# A nanobody at the helices of a thioredoxin family protein

The starting design was a nanobody directed at a thioredoxin family protein from Pseudomonadota. The binding changes and structures described here are a model's predictions rather than experimental observations. Residues are numbered sequentially along each chain, without an antibody numbering scheme.

Target: MEIKVLGTGCAKCKATADLIAQVAAEAGKPVEIVKIEEMRQIVGYGVMTTPAVVVGEKVVHKGAVPSRDQVLVWLQEEA

Starting nanobody: QVQLQESGGGLVQPGGSLRLSCAASGSISKILAEGWYRQTPGNQRELVATIYFNGNAEYADSLKGRFTISRENAENTVYLQMNSLKPEDTAIYYCKYLIKIRRGHGRDYWGQGTQVTVSS

Here is the predicted structure of the unmutated complex.
């Protein structure tokens, strides 16, 4: 399962990637986290605020660090 | 709506065992996780154990080996087997269900709490 974290390397962007990795490990769901940091690519997703999270080809979250419960929903829906 | 029914609490001597049960009923679509928490007066609720949608279980480090979480899928019931009980396990125990209510959204449901008292 691949999850993209969009952002230019800010503290919230790192926190988002770390949280996703942590929740995935706790649930025993293997994930690959891809950081998208180039602005042209970020804008290409139609995102104006970071961090943003993409699962499959859908932007599922933007503008804040997600909650643990939100991450669990994403992991279940892409199973 | 979802209703939770907890049972199995009570008074037990040190070294004893109890089995807590929490059955969910109502409009239950997809259960993302089930868990047990406990709370003593003046403190925050603390995690005891969680079982996830894929059957993986996680335990608080201090309780590992004494407590076992398990799930009965046919009855939407989660259990907590508590062995080798100690006075410090005295608390109100709460079950929690995280249930998907629509695509991309989950909701927590909490039981009313059941008292567990470990005393001679």
């Amino acid at each position: 399962m691949e999850i993209k974290v969009l952002g230019t390397g800010c503290a919230k962007c790192k926190a988002t990637a770390d949280l996703i990795a942590q929740v995935a490990a706790e649930a025993g769901k293997p994930v690959e986290i891809v950081k998208i940091e180039e602005m042209r690519q970020i804008v290409g997703y139609g995102v104006m605020t970071t961090p943003a999270v993409v699962v499959g080809e859908k932007v599922v979250h933007k503008g804040a660090v997600p909650s643990r419960d939100q991450v669990l929903v994403w992991l279940q829906e892409e199973a | 709506q979802v209703q939770l029914q907890e049972s199995g609490g009570g008074l037990v001597q040190p070294g004893g065992s109890l089995r807590l049960s929490c059955a969910a009923s109502g409009s239950i679509s997809k259960i993302l996780a089930e868990g047990w928490y406990r709370q003593t007066p003046g403190n925050q609720r603390e995690l005891v154990a969680t079982i996830y949608f894929n059957g993986n279980a996680e335990y608080a480090d201090s309780l590992k080996g004494r407590f076992t979480i398990s799930r009965e899928n046919a009855e939407n019931t989660v259990y907590l087997q508590m062995n080798s009980l100690k006075p410090e396990d005295t608390a109100i125990y709460y079950c929690k269900y995280l249930i998907k209510i629509r695509r991309g959204h989950g909701r927590d449901y909490w039981g009313q709490g059941t008292q567990v008292t470990v005393s001679s």

The nanobody sat across two target helices, one ending at E26 and A27, the other running through R68 to Q76. From CDR1, K30 and L32 rested on the latter. In CDR2, Y52 bridged both helices, F53 lay against the target's L75 and Q76, and N54 and N56 met its A27. CDR3 placed L98 against the target's D69 and L72, and K100 and G104 at its E77. Each trial altered the best design so far, called the parent.

## The CDR3 tip and the CDR2 face

Trial 1. With G104K in place, the target was predicted to be engaged less well than by the parent. The glycine in CDR3 had made a backbone hydrogen bond to the target's E77, whereas the mutant had no reliable pose. A positive charge may have been unwelcome near the target's V55, V60 and K58.

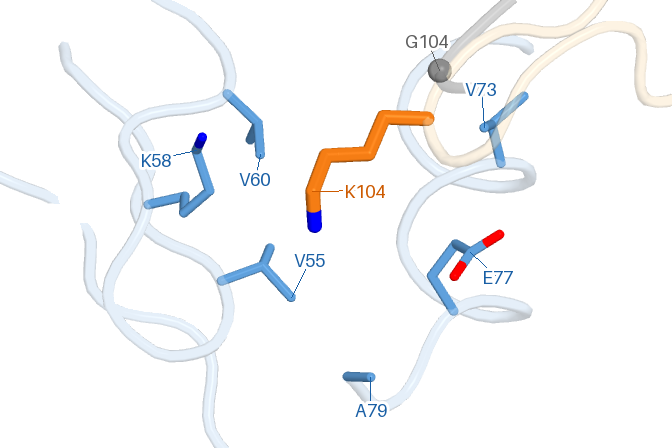
G104K near target V55, K58, V60 and E77, with the old residue in gray, the new in orange and the target's residues in blue. Dashes in these pictures mark polar contacts in a single prediction; only those that persist from model to model count as bonds in the text.

Trial 2. Variant E58R showed increased predicted affinity and became the parent. The CDR2 glutamate had only grazed the target's E26, whereas arginine lay against it and formed a salt bridge. Pairing opposite charges apparently outweighed the nearness of the target's positive R68.

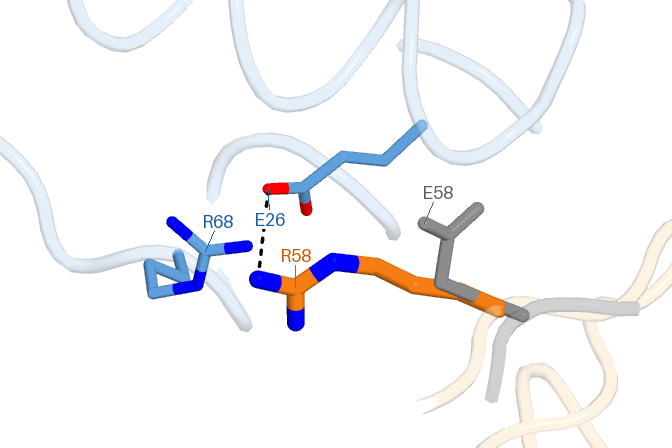
E58R with target E26 and R68.

Trial 3. The Y52M+F53L form gripped the target less tightly in the model. The two aromatic rings had covered the target's E26, A27, L72, L75 and Q76, and their aliphatic replacements yielded no dependable pose. The loss could not be divided between the mutations.

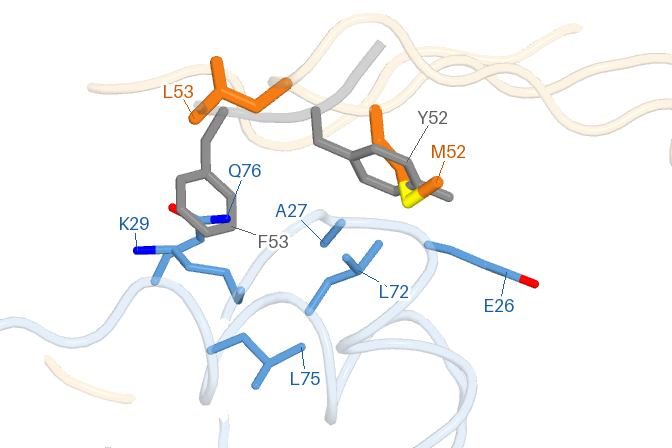
Y52M+F53L with target E26, A27, L72, L75 and Q76.

Trial 4. Y52T appeared to compromise predicted binding severely. The tyrosine's contacts with target E26, A27 and L72 gave way to an uncertain pose. Threonine was probably too short to span the two helices as the ring had.

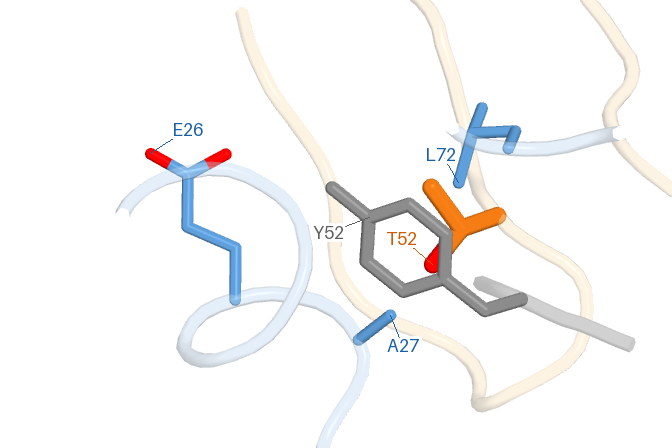
Y52T with target E26, A27 and L72.

## Along the helix from D69 to Q76

Trial 5. For L98Y, computed binding was on par with the parent's, and leucine stayed. Tyrosine kept the contacts with target D69 and L72, reached V73 and hydrogen-bonded to the D69 backbone, while the binder's F53 gained L72. These additions brought no evident benefit.

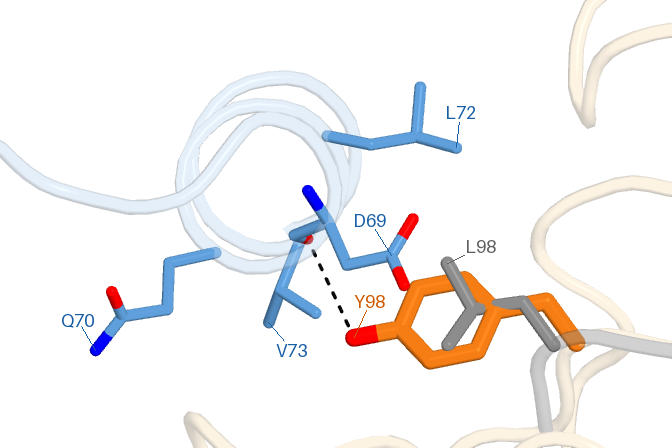
L98Y with target D69, L72 and V73.

Trial 6. With F53N, the target was predicted to be engaged about as well as before, and the parent stood. The ring had rested on target L75 and Q76, but asparagine merely brushed Q76. The binder's K30 and R58 lost packing, while Y52 gained a hydrogen bond to the target's E26 and N56 switched its backbone partner from A27 to E26. This rearrangement may have offset the missing ring.

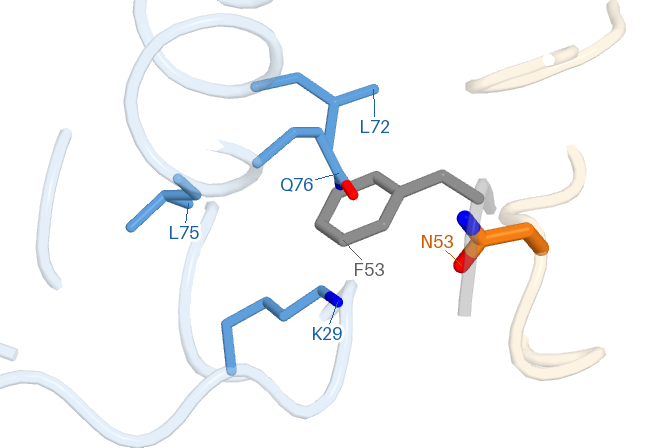
F53N with target L72, L75 and Q76.

Trial 7. Variant D108Y roughly matched the parent's predicted affinity and was not retained. The CDR3 aspartate had sat near the like-charged target D69, and tyrosine instead packed against it and hydrogen-bonded to it. The contacts did not explain why this failed to help.

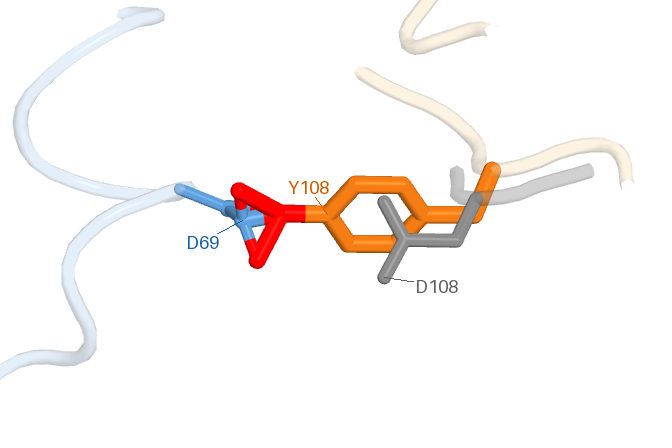
D108Y with target D69.

Trial 8. The L32I form gripped the target more tightly in the model and became the parent. Leucine had touched target V73 and Q76, and isoleucine added L72. Branching closer to the backbone seemed to fit the same hydrophobic bulk better to this helix.

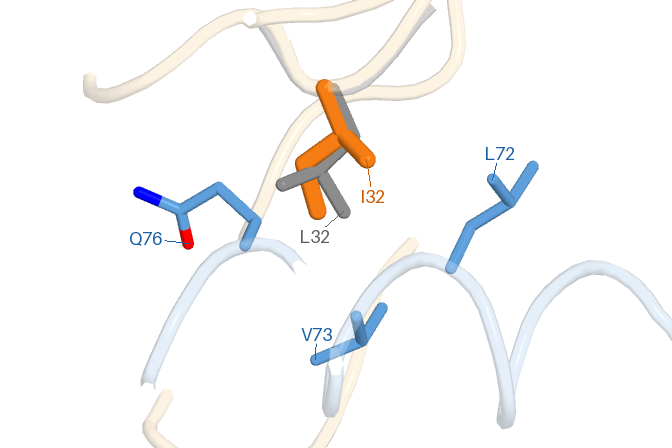
L32I with target L72, V73 and Q76.

## The loops beyond the helices

Trial 9. K100D appeared to compromise computed binding severely. Lysine had hydrogen-bonded to target Q76 and formed a salt bridge with E77, whereas the aspartate variant found no convincing pose. Charge reversal probably turned attraction into repulsion.

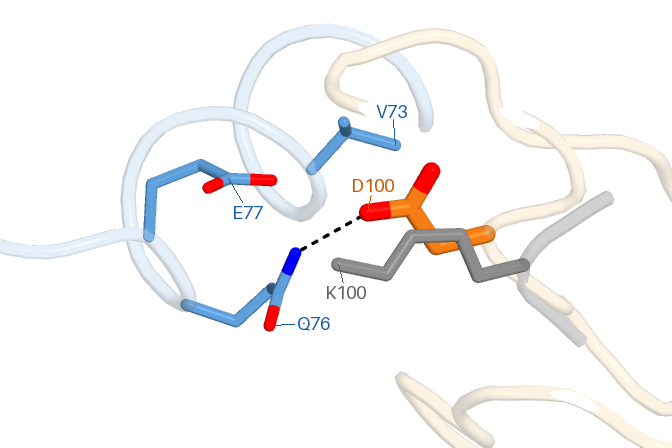
K100D with target Q76 and E77.

Trial 10. For N54Q+D108N, predicted binding was stronger than the parent's, and both mutations were carried forward. The longer amide at 54 moved a hydrogen bond from the target's A27 backbone to that of G28. Asparagine at 108 replaced the like-charge encounter with target D69 by a hydrogen bond. The binder's N56 and K100 lost hydrogen bonds to A27 and Q76, respectively. Neither mutation was tested alone, so the credit belonged to the pair.

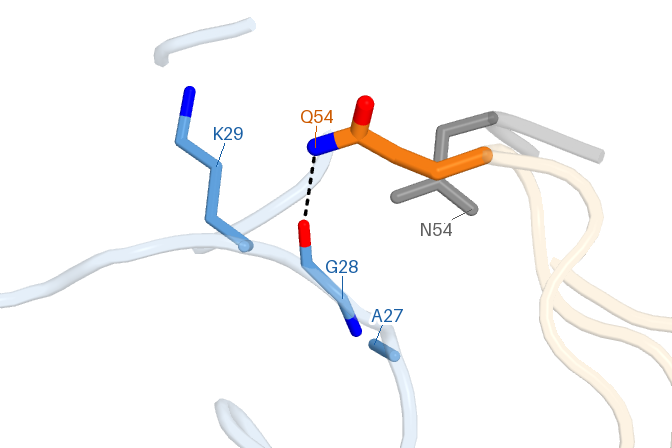
N54Q with target A27, G28 and K29.

Trial 11. With Q54D+K100H, modelled engagement was about the same as the parent's, so neither was kept. Aspartate gave up the bond to target G28 and lay against A27, while histidine traded the salt bridge with E77 for a hydrogen bond. A polar partner may have sufficed for E77, although opposing effects could have cancelled.

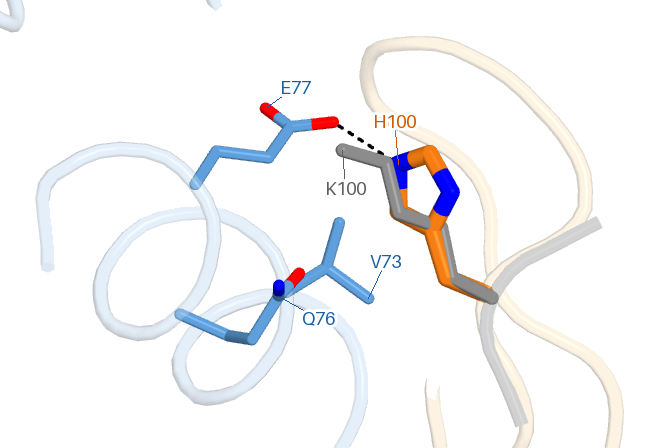
K100H with target V73, Q76 and E77.

## CDR3 between strand and helix

Trial 12. Variant G104L had increased predicted affinity and became the parent. Leucine preserved glycine's backbone hydrogen bond to target E77 and added packing against V55, V60, W74 and E77. The binder's F53 and L98 gained contacts, while K30 and K100 lost some. Given the earlier lysine result, this largely hydrophobic patch seemed to reward nonpolar bulk specifically.

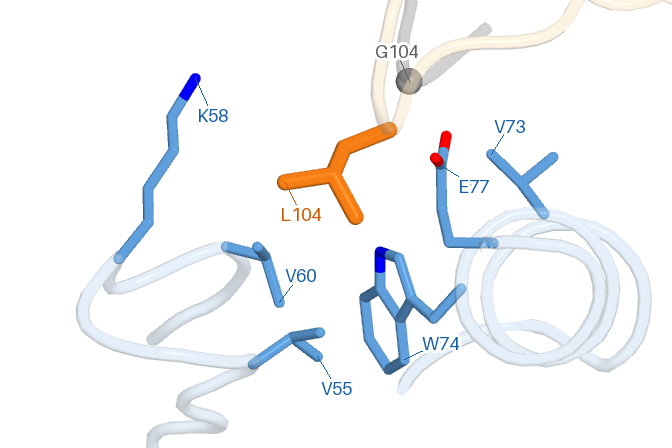
G104L with target V55, V60, W74 and E77.

Trial 13. The G106L form was predicted to grip the target far less tightly. Glycine had scarcely met target V73, and leucine pressed against both V73 and D69. Although the binder's K30 and K100 gained contacts, I32 lost V73, F53 lost A27 and Q54 lost its bond to G28. The added bulk may have displaced the nanobody, or the loop may have needed glycine's flexibility.

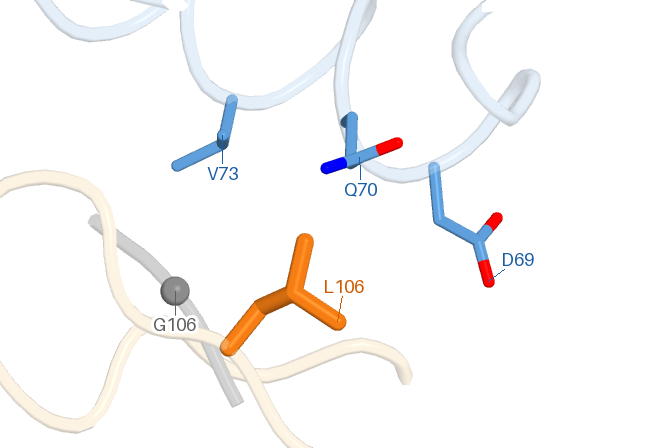
G106L with target D69, Q70 and V73.

Trial 14. L98Y+K100N appeared to compromise predicted binding. Tyrosine bonded to the target's D69 backbone but lacked leucine's contacts with L72 and V73, and asparagine exchanged the E77 salt bridge for hydrogen bonds to Q76 and E77. The binder also lost its K96 salt bridge to D69 and its Q54 bond to G28. L98Y had been neutral in an earlier parent, which cast suspicion on K100N without isolating it.

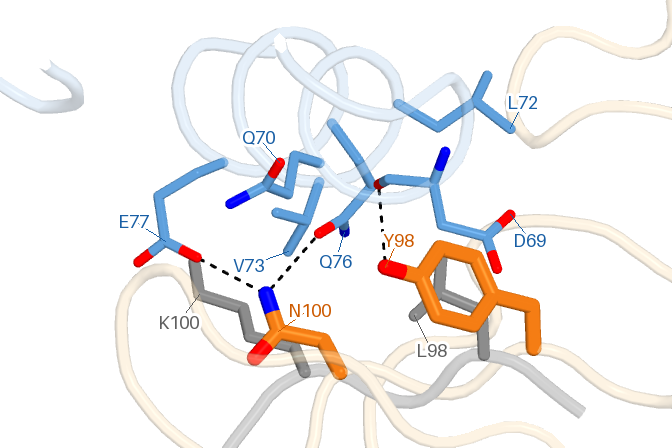
L98Y+K100N with target D69, L72, V73, Q76 and E77.

## The acidic rim and the hydrophobic centre

Trial 15. For R58E+R102Y, computed binding was weaker than the parent's. Glutamate still touched target E26 but could not form the salt bridge. In CDR3, R102 had only skimmed target E77, and tyrosine made no lasting contact. The broken charge pair was the likelier cause.

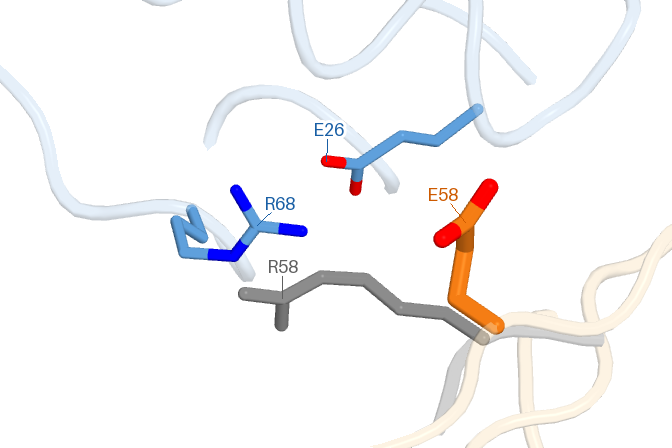
R58E with target E26 and R68.

Trial 16. With L98V, the target was predicted to be engaged less well. Leucine had covered target D69, L72 and V73, while valine reached only D69. The shorter side chain presumably left the helix's hydrophobic face less buried.

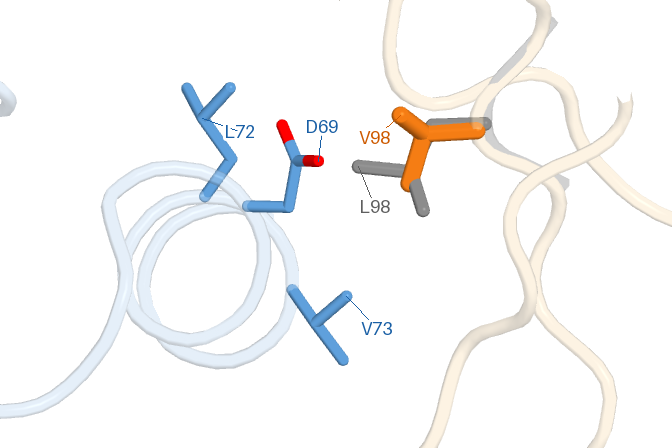
L98V with target D69, L72 and V73.

Trial 17. Variant I32L showed sharply decreased predicted affinity. Restoring leucine kept target V73 and Q76 but gave up L72, and the binder's F53, Q54 and L104 lost A27, G28 and V55, respectively. Isoleucine thus seemed to help seat all three loops.

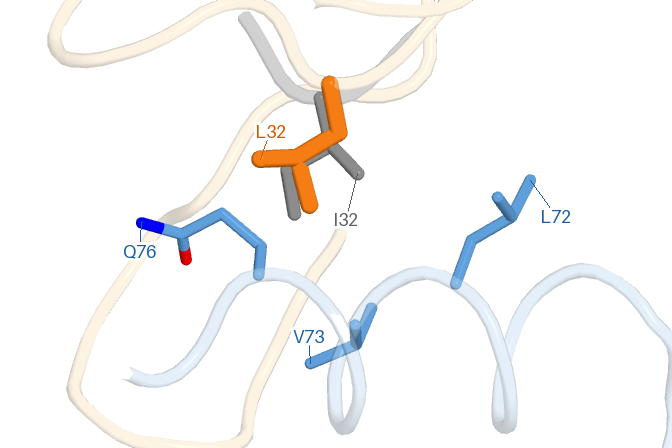
I32L with target L72, V73 and Q76.

Trial 18. The K100N+H105F form gripped less tightly in the model. Asparagine lost the salt bridge to target E77 and only brushed V73 and Q76. At 105, histidine had lightly touched target K58 and V73, and phenylalanine just grazed V73. The lost bridge was a plausible cause, though the mutations were not separated.

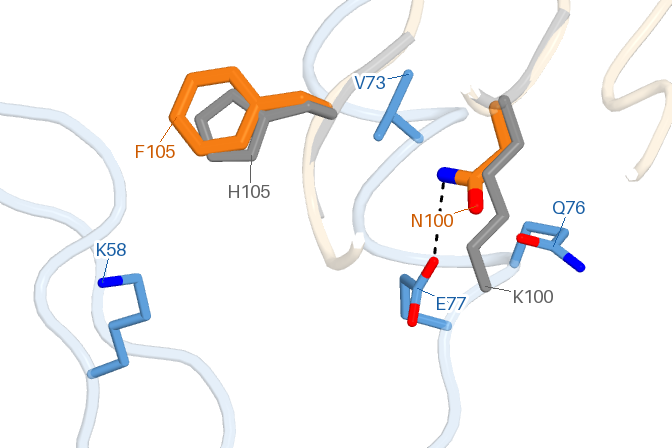
K100N+H105F with target K58, V73, Q76 and E77.

Trial 19. R58E alone appeared to compromise predicted binding. Packing against target E26 persisted and the binder's K30 regained Q76, but the salt bridge was gone. This supported the inference that E26 favored a positive partner.

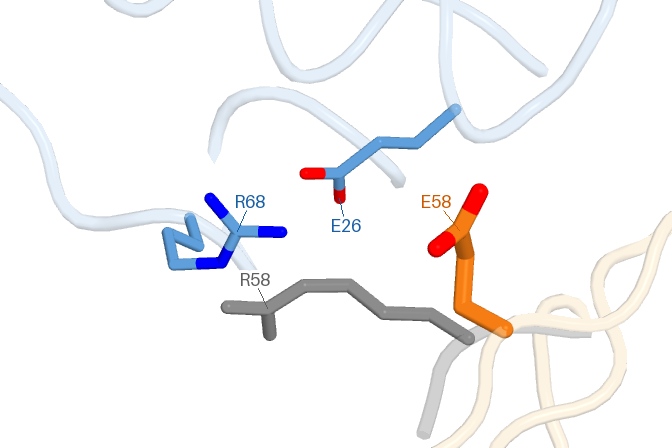
R58E with target E26 and R68.

## The interface as a whole

The best design came from trial 12 and carried L32I+N54Q+E58R+G104L+D108N. Its predicted binding was far better than the starting design's, and its interface was modelled with confidence.

Final nanobody: QVQLQESGGGLVQPGGSLRLSCAASGSISKIIAEGWYRQTPGNQRELVATIYFQGNARYADSLKGRFTISRENAENTVYLQMNSLKPEDTAIYYCKYLIKIRRLHGRNYWGQGTQVTVSS

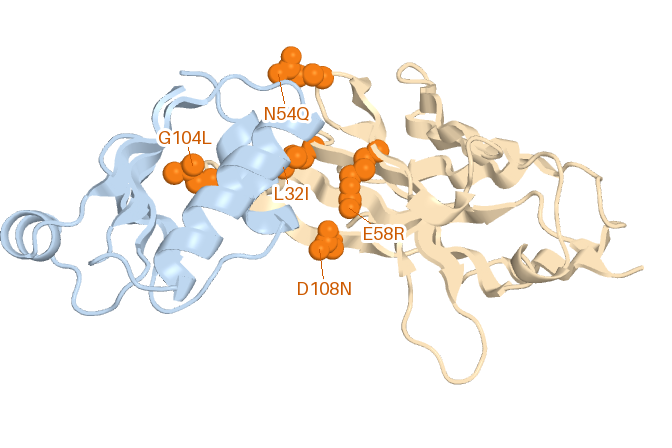
The final complex, with the target in pale blue, the binder in pale orange and side chains differing from the start as orange spheres.

The predictions favored a closely fitted hydrophobic centre. Binder I32 and L98 covered the target's L72 and V73, the ring of Y52 spanned the two helices, and L104 lay on the target's V55, V60 and W74. Position 53 was more forgiving, tolerating asparagine in an early parent.

Around this centre, the predictions favored positive or hydrogen-bonding partners for the target's acids: R58 for E26, K100 (or possibly histidine) for E77, and K96 and N108 for D69. Q54, adopted together with N108, reached the target's G28 backbone. The choices to avoid were acids at binder positions 58 and 100, short side chains at 52 and 98, leucine at 32 or 106, and lysine at 104.